# Shaping a minibinder against UbiE

UbiE is a C-methyltransferase used in ubiquinone and menaquinone biosynthesis. The site considered here combines helical stretches near the start of its chain with nearby loops, offering both hydrophobic surface and acidic side chains.

Target sequence, possibly a single domain: MRVRESGMPEQLYWESLFDIDLIMEKMDISKDIDLLVEFGSGYGTFTIPSAGRINGKIIALDIDLEMLKIVNSQLDSNNIKNVTCHNRDFITEGTGVKDSSVDYVMLFNILHHSKPQEILNESYRILKFNGRIGIIHWNYDSTTPRGPNMSIRPKPEDLIKLVQTIGFKLKKEDLVNLPPYHYGIIAYK

Starting 65-residue minibinder: MPDLSAMTDEELFFYIVLSFRQDPNLSRATLGAFLQAMRDKGMLVTPPQKMLYERAKRAYDKRPR

Backbone model:
């Protein structure tokens, strides 16, 4: 019997597709982060684990109010105090965050969006000098169990070029390997 | 803890995933039981199984005795 055909909740299945602990470690989610902004928090799959790994605070943004209700419920049940959720269309409204105030911008599974440059420009604006973005995407592989349609799925090399065009610097040219289904990119302001 | 050996492979897989979601500080004993149950059932074949096993193993190795 396939996992999805068992009737498992979609959130639990979604979360089963990520090695969340490895991702937190390899994507440099560390105690030195004072302020982290997450674009598109979804179920809070990465929000909740990140909150426990940093000393600072998280601003979690999502346009979907029902997703933020799920996140807030999990924050309450886990007694997490360092996350604030904002229902916001960050493409048209920006983040509402001050220039050069953020240590880490989390861009996990978001840059297949039709206007990725808008997201990256806003990320660049709010990051402190030497602050960083962390990007995760599904491998460019039609056999992944989830991910954007291959016609809109970013290729890693195209994402790197876009990130550099915005003005970010990569200190390590290699992609972060996030087996079995993902890769990561870390880039600095 | 329920009897892990009585679960199907799918039940055990998602029981472990749910356990991680609900408690970020699963005990060494619990993680050890998960690892043993997966090995006993041969749940080291598919990419999701391998990933879950490695996740549990890393957590186990980090837990104080």

The binder's helix 1 lies against the target around Leu12 and Ser16. Its helix 3 reaches from the target's Pro180 to the acidic Asp19, Asp21 and Glu25.

All structures and binding effects here are computed predictions, not measurements. Each mutant is built from and compared with the reference, the best design so far.

## Where the two helices pack

What happens with asparagine in place of Met51 and arginine in place of Lys62, both in binder helix 3?

Result: This mutant is far less likely to bind, by the model. In the reference, Met51 rests against the target's Leu17, Phe18, Asp19 and Pro180, while Lys62 forms a salt bridge with its Glu25. The mutant cannot be placed reliably. Arginine preserves the charge, so losing methionine's hydrophobic reach seems the likelier cause, though neither edit is tested alone.

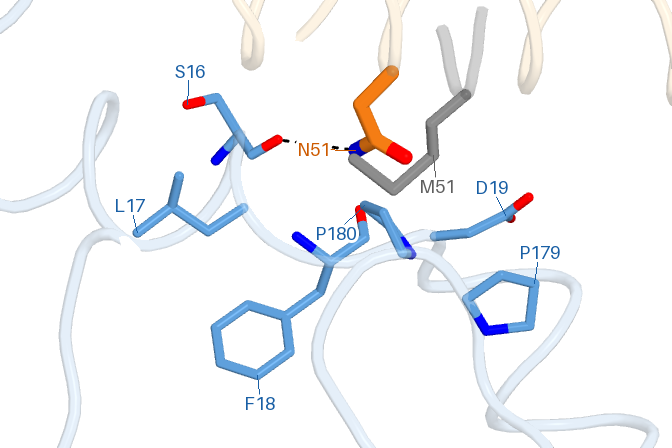
Asparagine (orange) in place of binder Met51 (gray), with target residues including Leu17, Phe18 and Pro180 in blue. The close-ups each come from a single predicted structure, whose polar contacts are dashed; some don't hold up in repeat predictions, and the text doesn't count them.

What about histidine in place of Phe13 and valine in place of Phe14, in binder helix 1?

Result: By the model, binding becomes much less likely. Phe13 normally touches the target's Ser16, and Phe14 covers its Met8, Leu12 and Tyr13. No dependable complex emerges, perhaps because a more polar ring and a smaller side chain together cover this patch poorly.

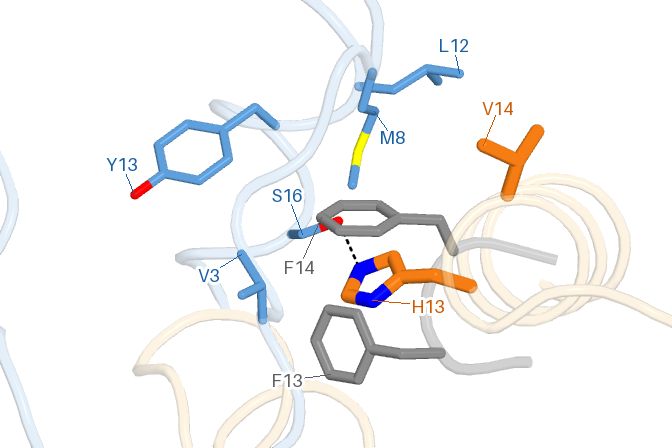
Histidine and valine in place of binder Phe13 and Phe14, near target Met8, Leu12, Tyr13 and Ser16.

## Around the target's Asp21, Met8 and Phe18

How does glycine in place of Arg55 fare in binder helix 3?

Result: The model finds it far less likely to bind. Arg55 lies against target Asp21 and pairs with its negative charge. Glycine offers no side chain and tends to loosen helices, and either could explain why the binder's placement becomes uncertain.

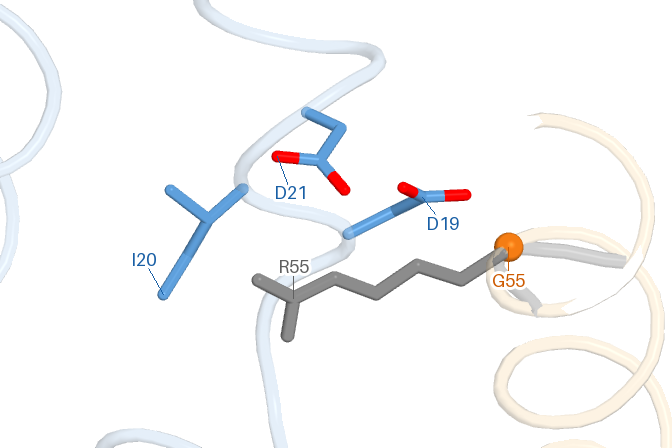
Glycine in place of binder Arg55, overlaid on the reference pose beside target Asp19, Ile20 and Asp21.

What does tyrosine in place of the binder's Phe14 do?

Result: Binding is about as likely as before, by the model, and the reference stays. Tyrosine still meets target Met8 and Leu12 but no longer Tyr13. The patch apparently accepts a similar ring without rewarding the added hydroxyl.

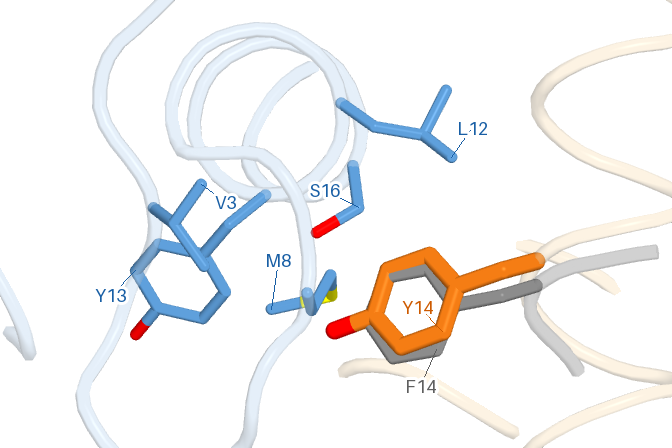
Tyrosine in place of binder Phe14, near target Met8, Leu12 and Tyr13.

What if binder helix 3 carries glutamate in place of Gln49 and asparagine in place of Met51?

Result: The pair is much less likely to bind, by the model. Gln49 has no consistent target contact, whereas Met51 sits on the hydrophobic patch around target Phe18. Both mutants with Asn51 lack a trustworthy pose, which casts suspicion on that edit without isolating it.

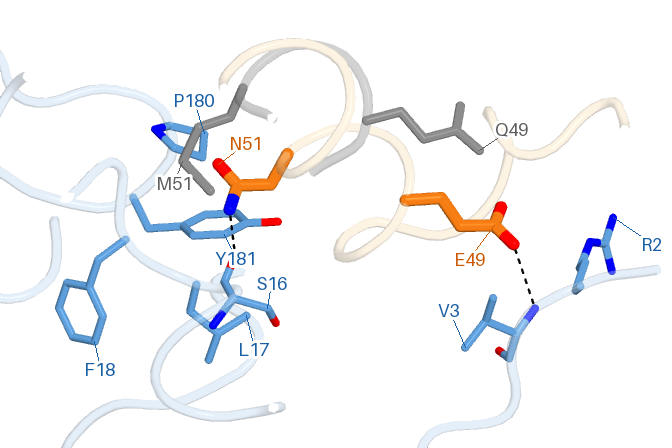
Glutamate and asparagine in place of binder Gln49 and Met51, with target Leu17, Phe18, Pro180 and Tyr181.

And asparagine in place of the binder's Arg55?

Result: Modelled binding is far less likely. No clear arrangement of the two proteins emerges. Asparagine is polar but short and neutral, so it probably cannot substitute for the salt bridge to target Asp21.

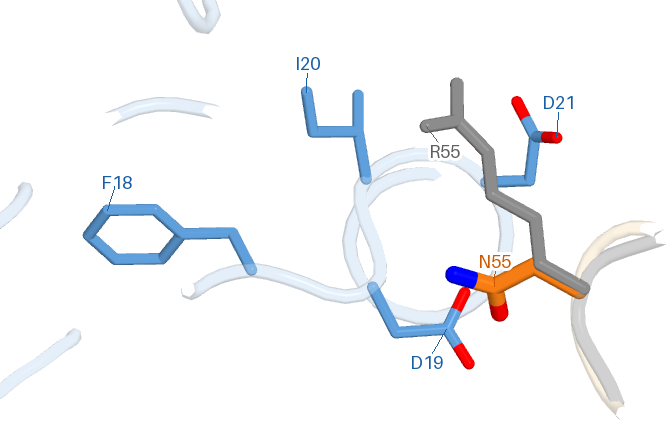
Asparagine in place of binder Arg55, overlaid on the reference pose near target Asp19 and Asp21.

## The target's Glu15 and the surfaces on either side

What follows from asparagine in place of both Asp9 and Arg21 in binder helix 1?

Result: This mutant is more likely to bind, by the model, and becomes the reference with both edits. Binder position 9 makes no lasting target contact before or after. Arg21's packing and salt bridge with target Glu15, and its hydrogen bond to target Gln74, give way to a hydrogen bond from Asn21 to Glu15.

Elsewhere, binder Phe14 gains contact with target Ser16, and binder Arg55 with target Asp19. The helices may settle more snugly, but the credit cannot be divided between the edits.

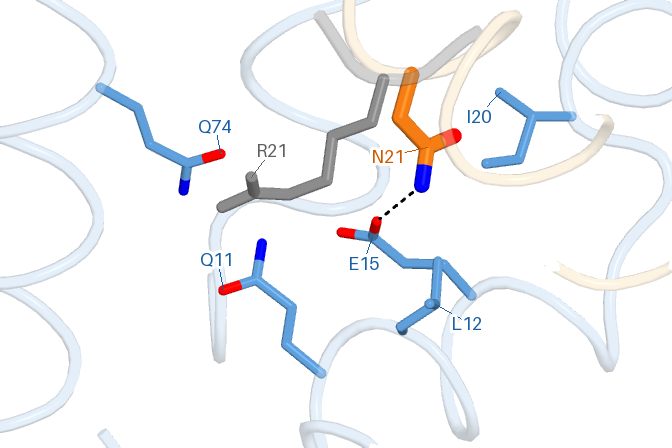
Asparagine in place of binder Arg21, with target Leu12, Glu15 and Gln74.

How does valine in place of the binder's Arg55 compare?

Result: It leaves the design much less likely to bind, by the model. Arg55 now touches both Asp19 and Asp21 on the target. Short, hydrophobic valine seems a poor partner for those acids, and the pose becomes unreliable.

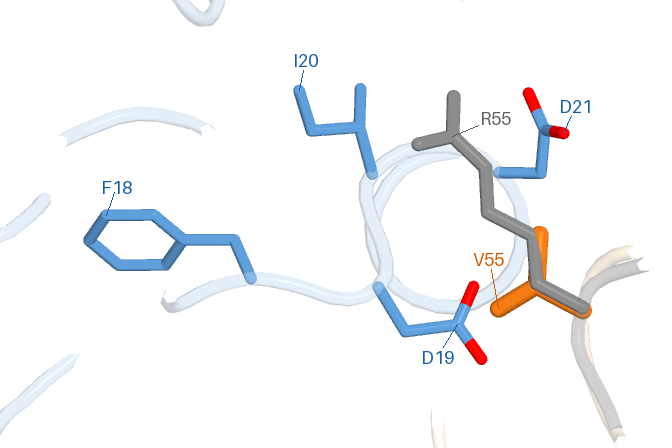
Valine in place of binder Arg55, overlaid on the reference pose near target Asp19 and Asp21.

What about tryptophan in place of the binder's Phe14?

Result: The model rates binding as far less likely. Tryptophan meets the same target residues, Met8, Leu12, Tyr13 and Ser16. Binder Phe13 loses target Ser16, while binder Arg55 gains target Ile20. The larger ring may strain the fit, but these small contact changes do not explain so large a drop.

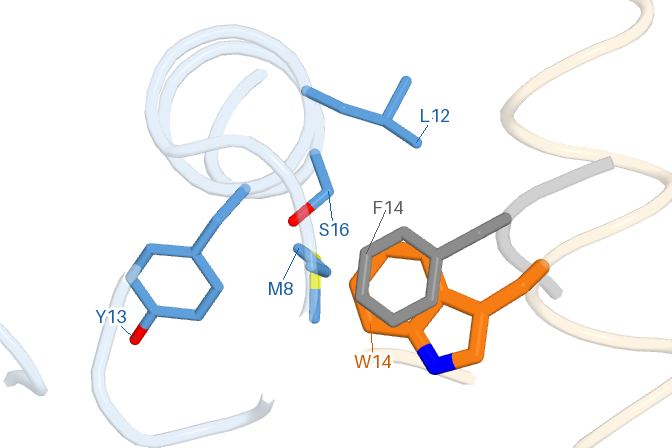
Tryptophan in place of binder Phe14, among target Met8, Leu12, Tyr13 and Ser16.

What happens with leucine in place of Arg55 and asparagine in place of Arg58 in binder helix 3?

Result: Binding is much less likely, by the model. In the reference, Arg58 forms a salt bridge with target Asp19 and leans on target Leu22. The edits remove two positive charges facing the acidic stretch, plausibly why no convincing pose is found.

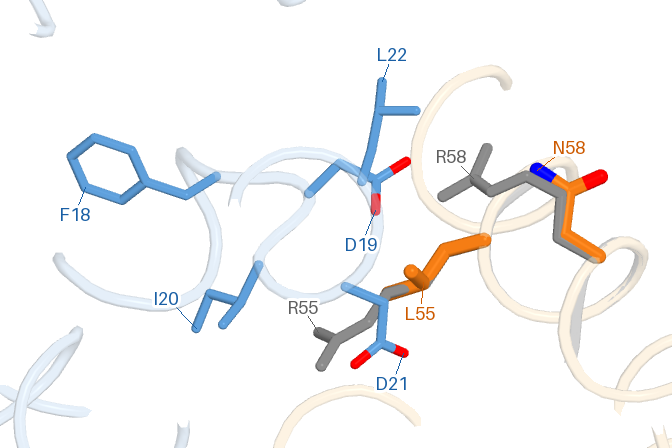
Leucine and asparagine in place of binder Arg55 and Arg58, overlaid on the reference pose near target Asp19, Asp21 and Leu22.

How does methionine in place of the binder's Phe14 fare?

Result: By the model, this mutant is far less likely to bind. Its position on the target is uncertain. Since tyrosine is tolerated and tryptophan is not, the patch around target Met8 and Leu12 seems to prefer a flat, phenyl-sized ring over hydrophobic bulk alone.

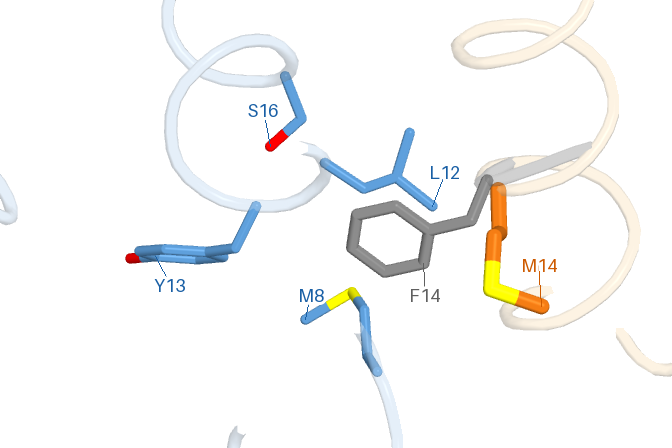
Methionine in place of binder Phe14, overlaid on the reference pose near target Met8, Leu12 and Tyr13.

What if the binder has asparagine in place of Val17 and tyrosine in place of Arg55?

Result: Together they make predicted binding much less likely. Val17, in helix 1, normally nestles against target Leu12 and Ser16. The mutant has no reliable pose, and either added polarity there or the lost charge opposite target Asp21 could be responsible.

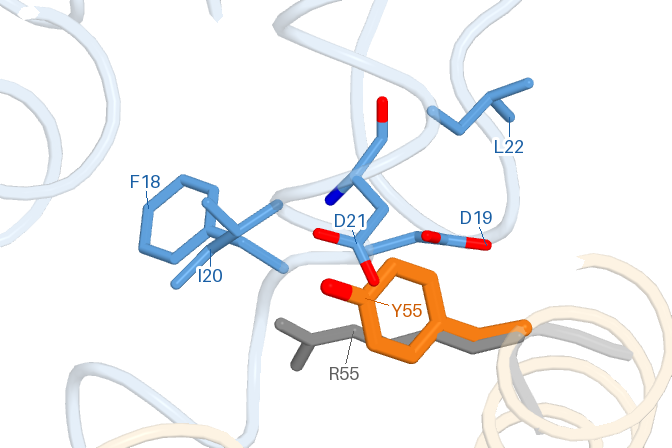
Tyrosine in place of binder Arg55, overlaid on the reference pose near target Asp19, Asp21 and Leu22.

## From the target's Tyr181 loop back to Leu12

What does leucine in place of Pro48 do in binder helix 3?

Result: The design is more likely to bind, by the model, and this edit joins the reference. Proline only grazes target Tyr181, whereas leucine settles against the target's Leu17 and Tyr181, probably extending the hydrophobic contact beside binder Met51. Binder Arg55 stops packing against target Asp21 but keeps their salt bridge.

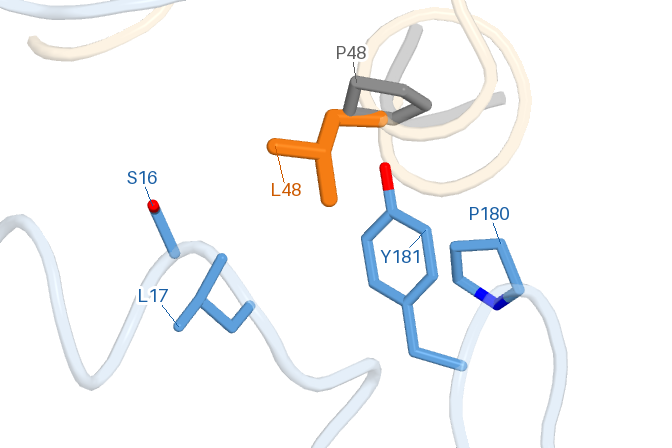
Leucine in place of binder Pro48, with target Leu17, Pro180 and Tyr181.

And methionine in place of the binder's Arg55?

Result: The model judges it far less likely to bind. Arginine touches target Asp19 and pairs with Asp21, while the mutant yields no dependable complex. Methionine is long and flexible but neutral, suggesting that charge is what all these replacements lack.

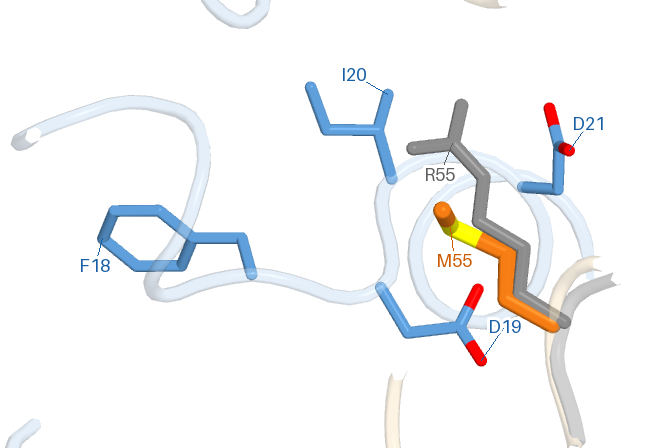
Methionine in place of binder Arg55, overlaid on the reference pose near target Asp19 and Asp21.

What comes of leucine in place of Val17 and isoleucine in place of Asn21 in binder helix 1?

Result: Binding becomes much less likely, by the model. Leucine keeps valine's contacts with target Leu12 and Ser16, but isoleucine loses the hydrogen bond to target Glu15 and only brushes that residue and Leu12. The binder shifts: its Phe14 loses target Met8 and Ser16, and its Leu18 loses target Leu12. Extra bulk, the missing hydrogen bond or both may unseat the helix.

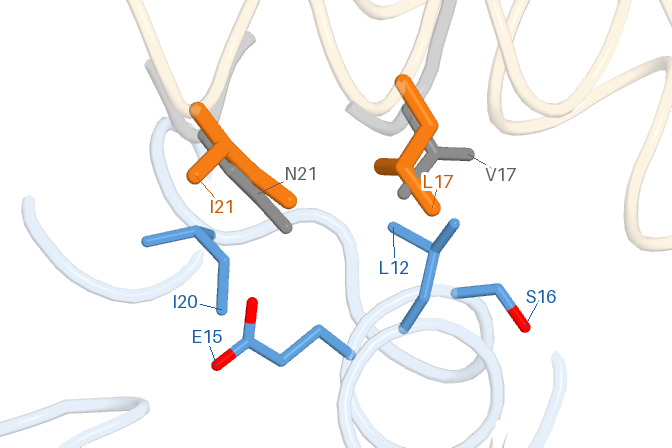
Leucine and isoleucine in place of binder Val17 and Asn21, near target Leu12, Glu15 and Ser16.

## The whole interface

The best design carries asparagine in place of both Asp9 and Arg21, and leucine in place of Pro48. By the model, it is far more likely to bind than the starting design, and its interface is predicted with confidence.

Final sequence: MPDLSAMTNEELFFYIVLSFNQDPNLSRATLGAFLQAMRDKGMLVTPLQKMLYERAKRAYDKRPR

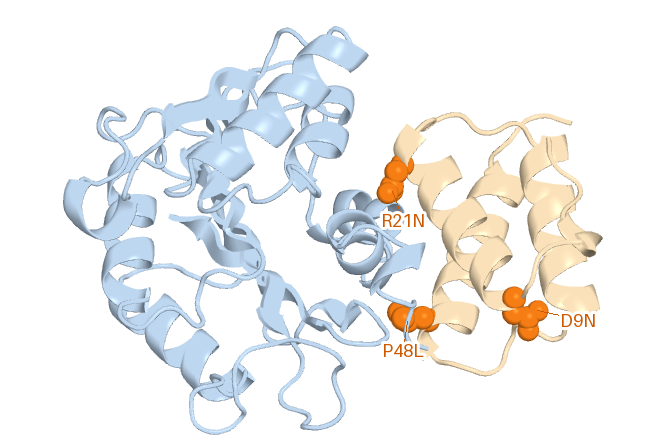
The final complex, with the target pale blue, the binder pale orange and side chains changed from the start as orange spheres.

On binder helix 1, the predictions favor a phenyl-sized ring at position 14, with hydrophobic Phe13, Val17 and Leu18 helping to cover target Leu12 and Ser16. They also favor Asn21, hydrogen-bonded to target Glu15, though it is only introduced together with Asn9.

On binder helix 3, they favor hydrophobic Pro47, Leu48 and Met51 against the target's Leu17, Phe18, Pro180 and Tyr181. The binder's positive Arg55, Arg58 and Lys62 then meet the target's Asp21, Asp19 and Glu25, respectively, with the evidence clearest for Arg55.

The predictions argue against neutral residues at binder position 55 and against tryptophan or methionine at 14. On the weaker evidence of paired edits, they also discourage asparagine at 17 or 51, and larger hydrophobic side chains at 17 and 21 together.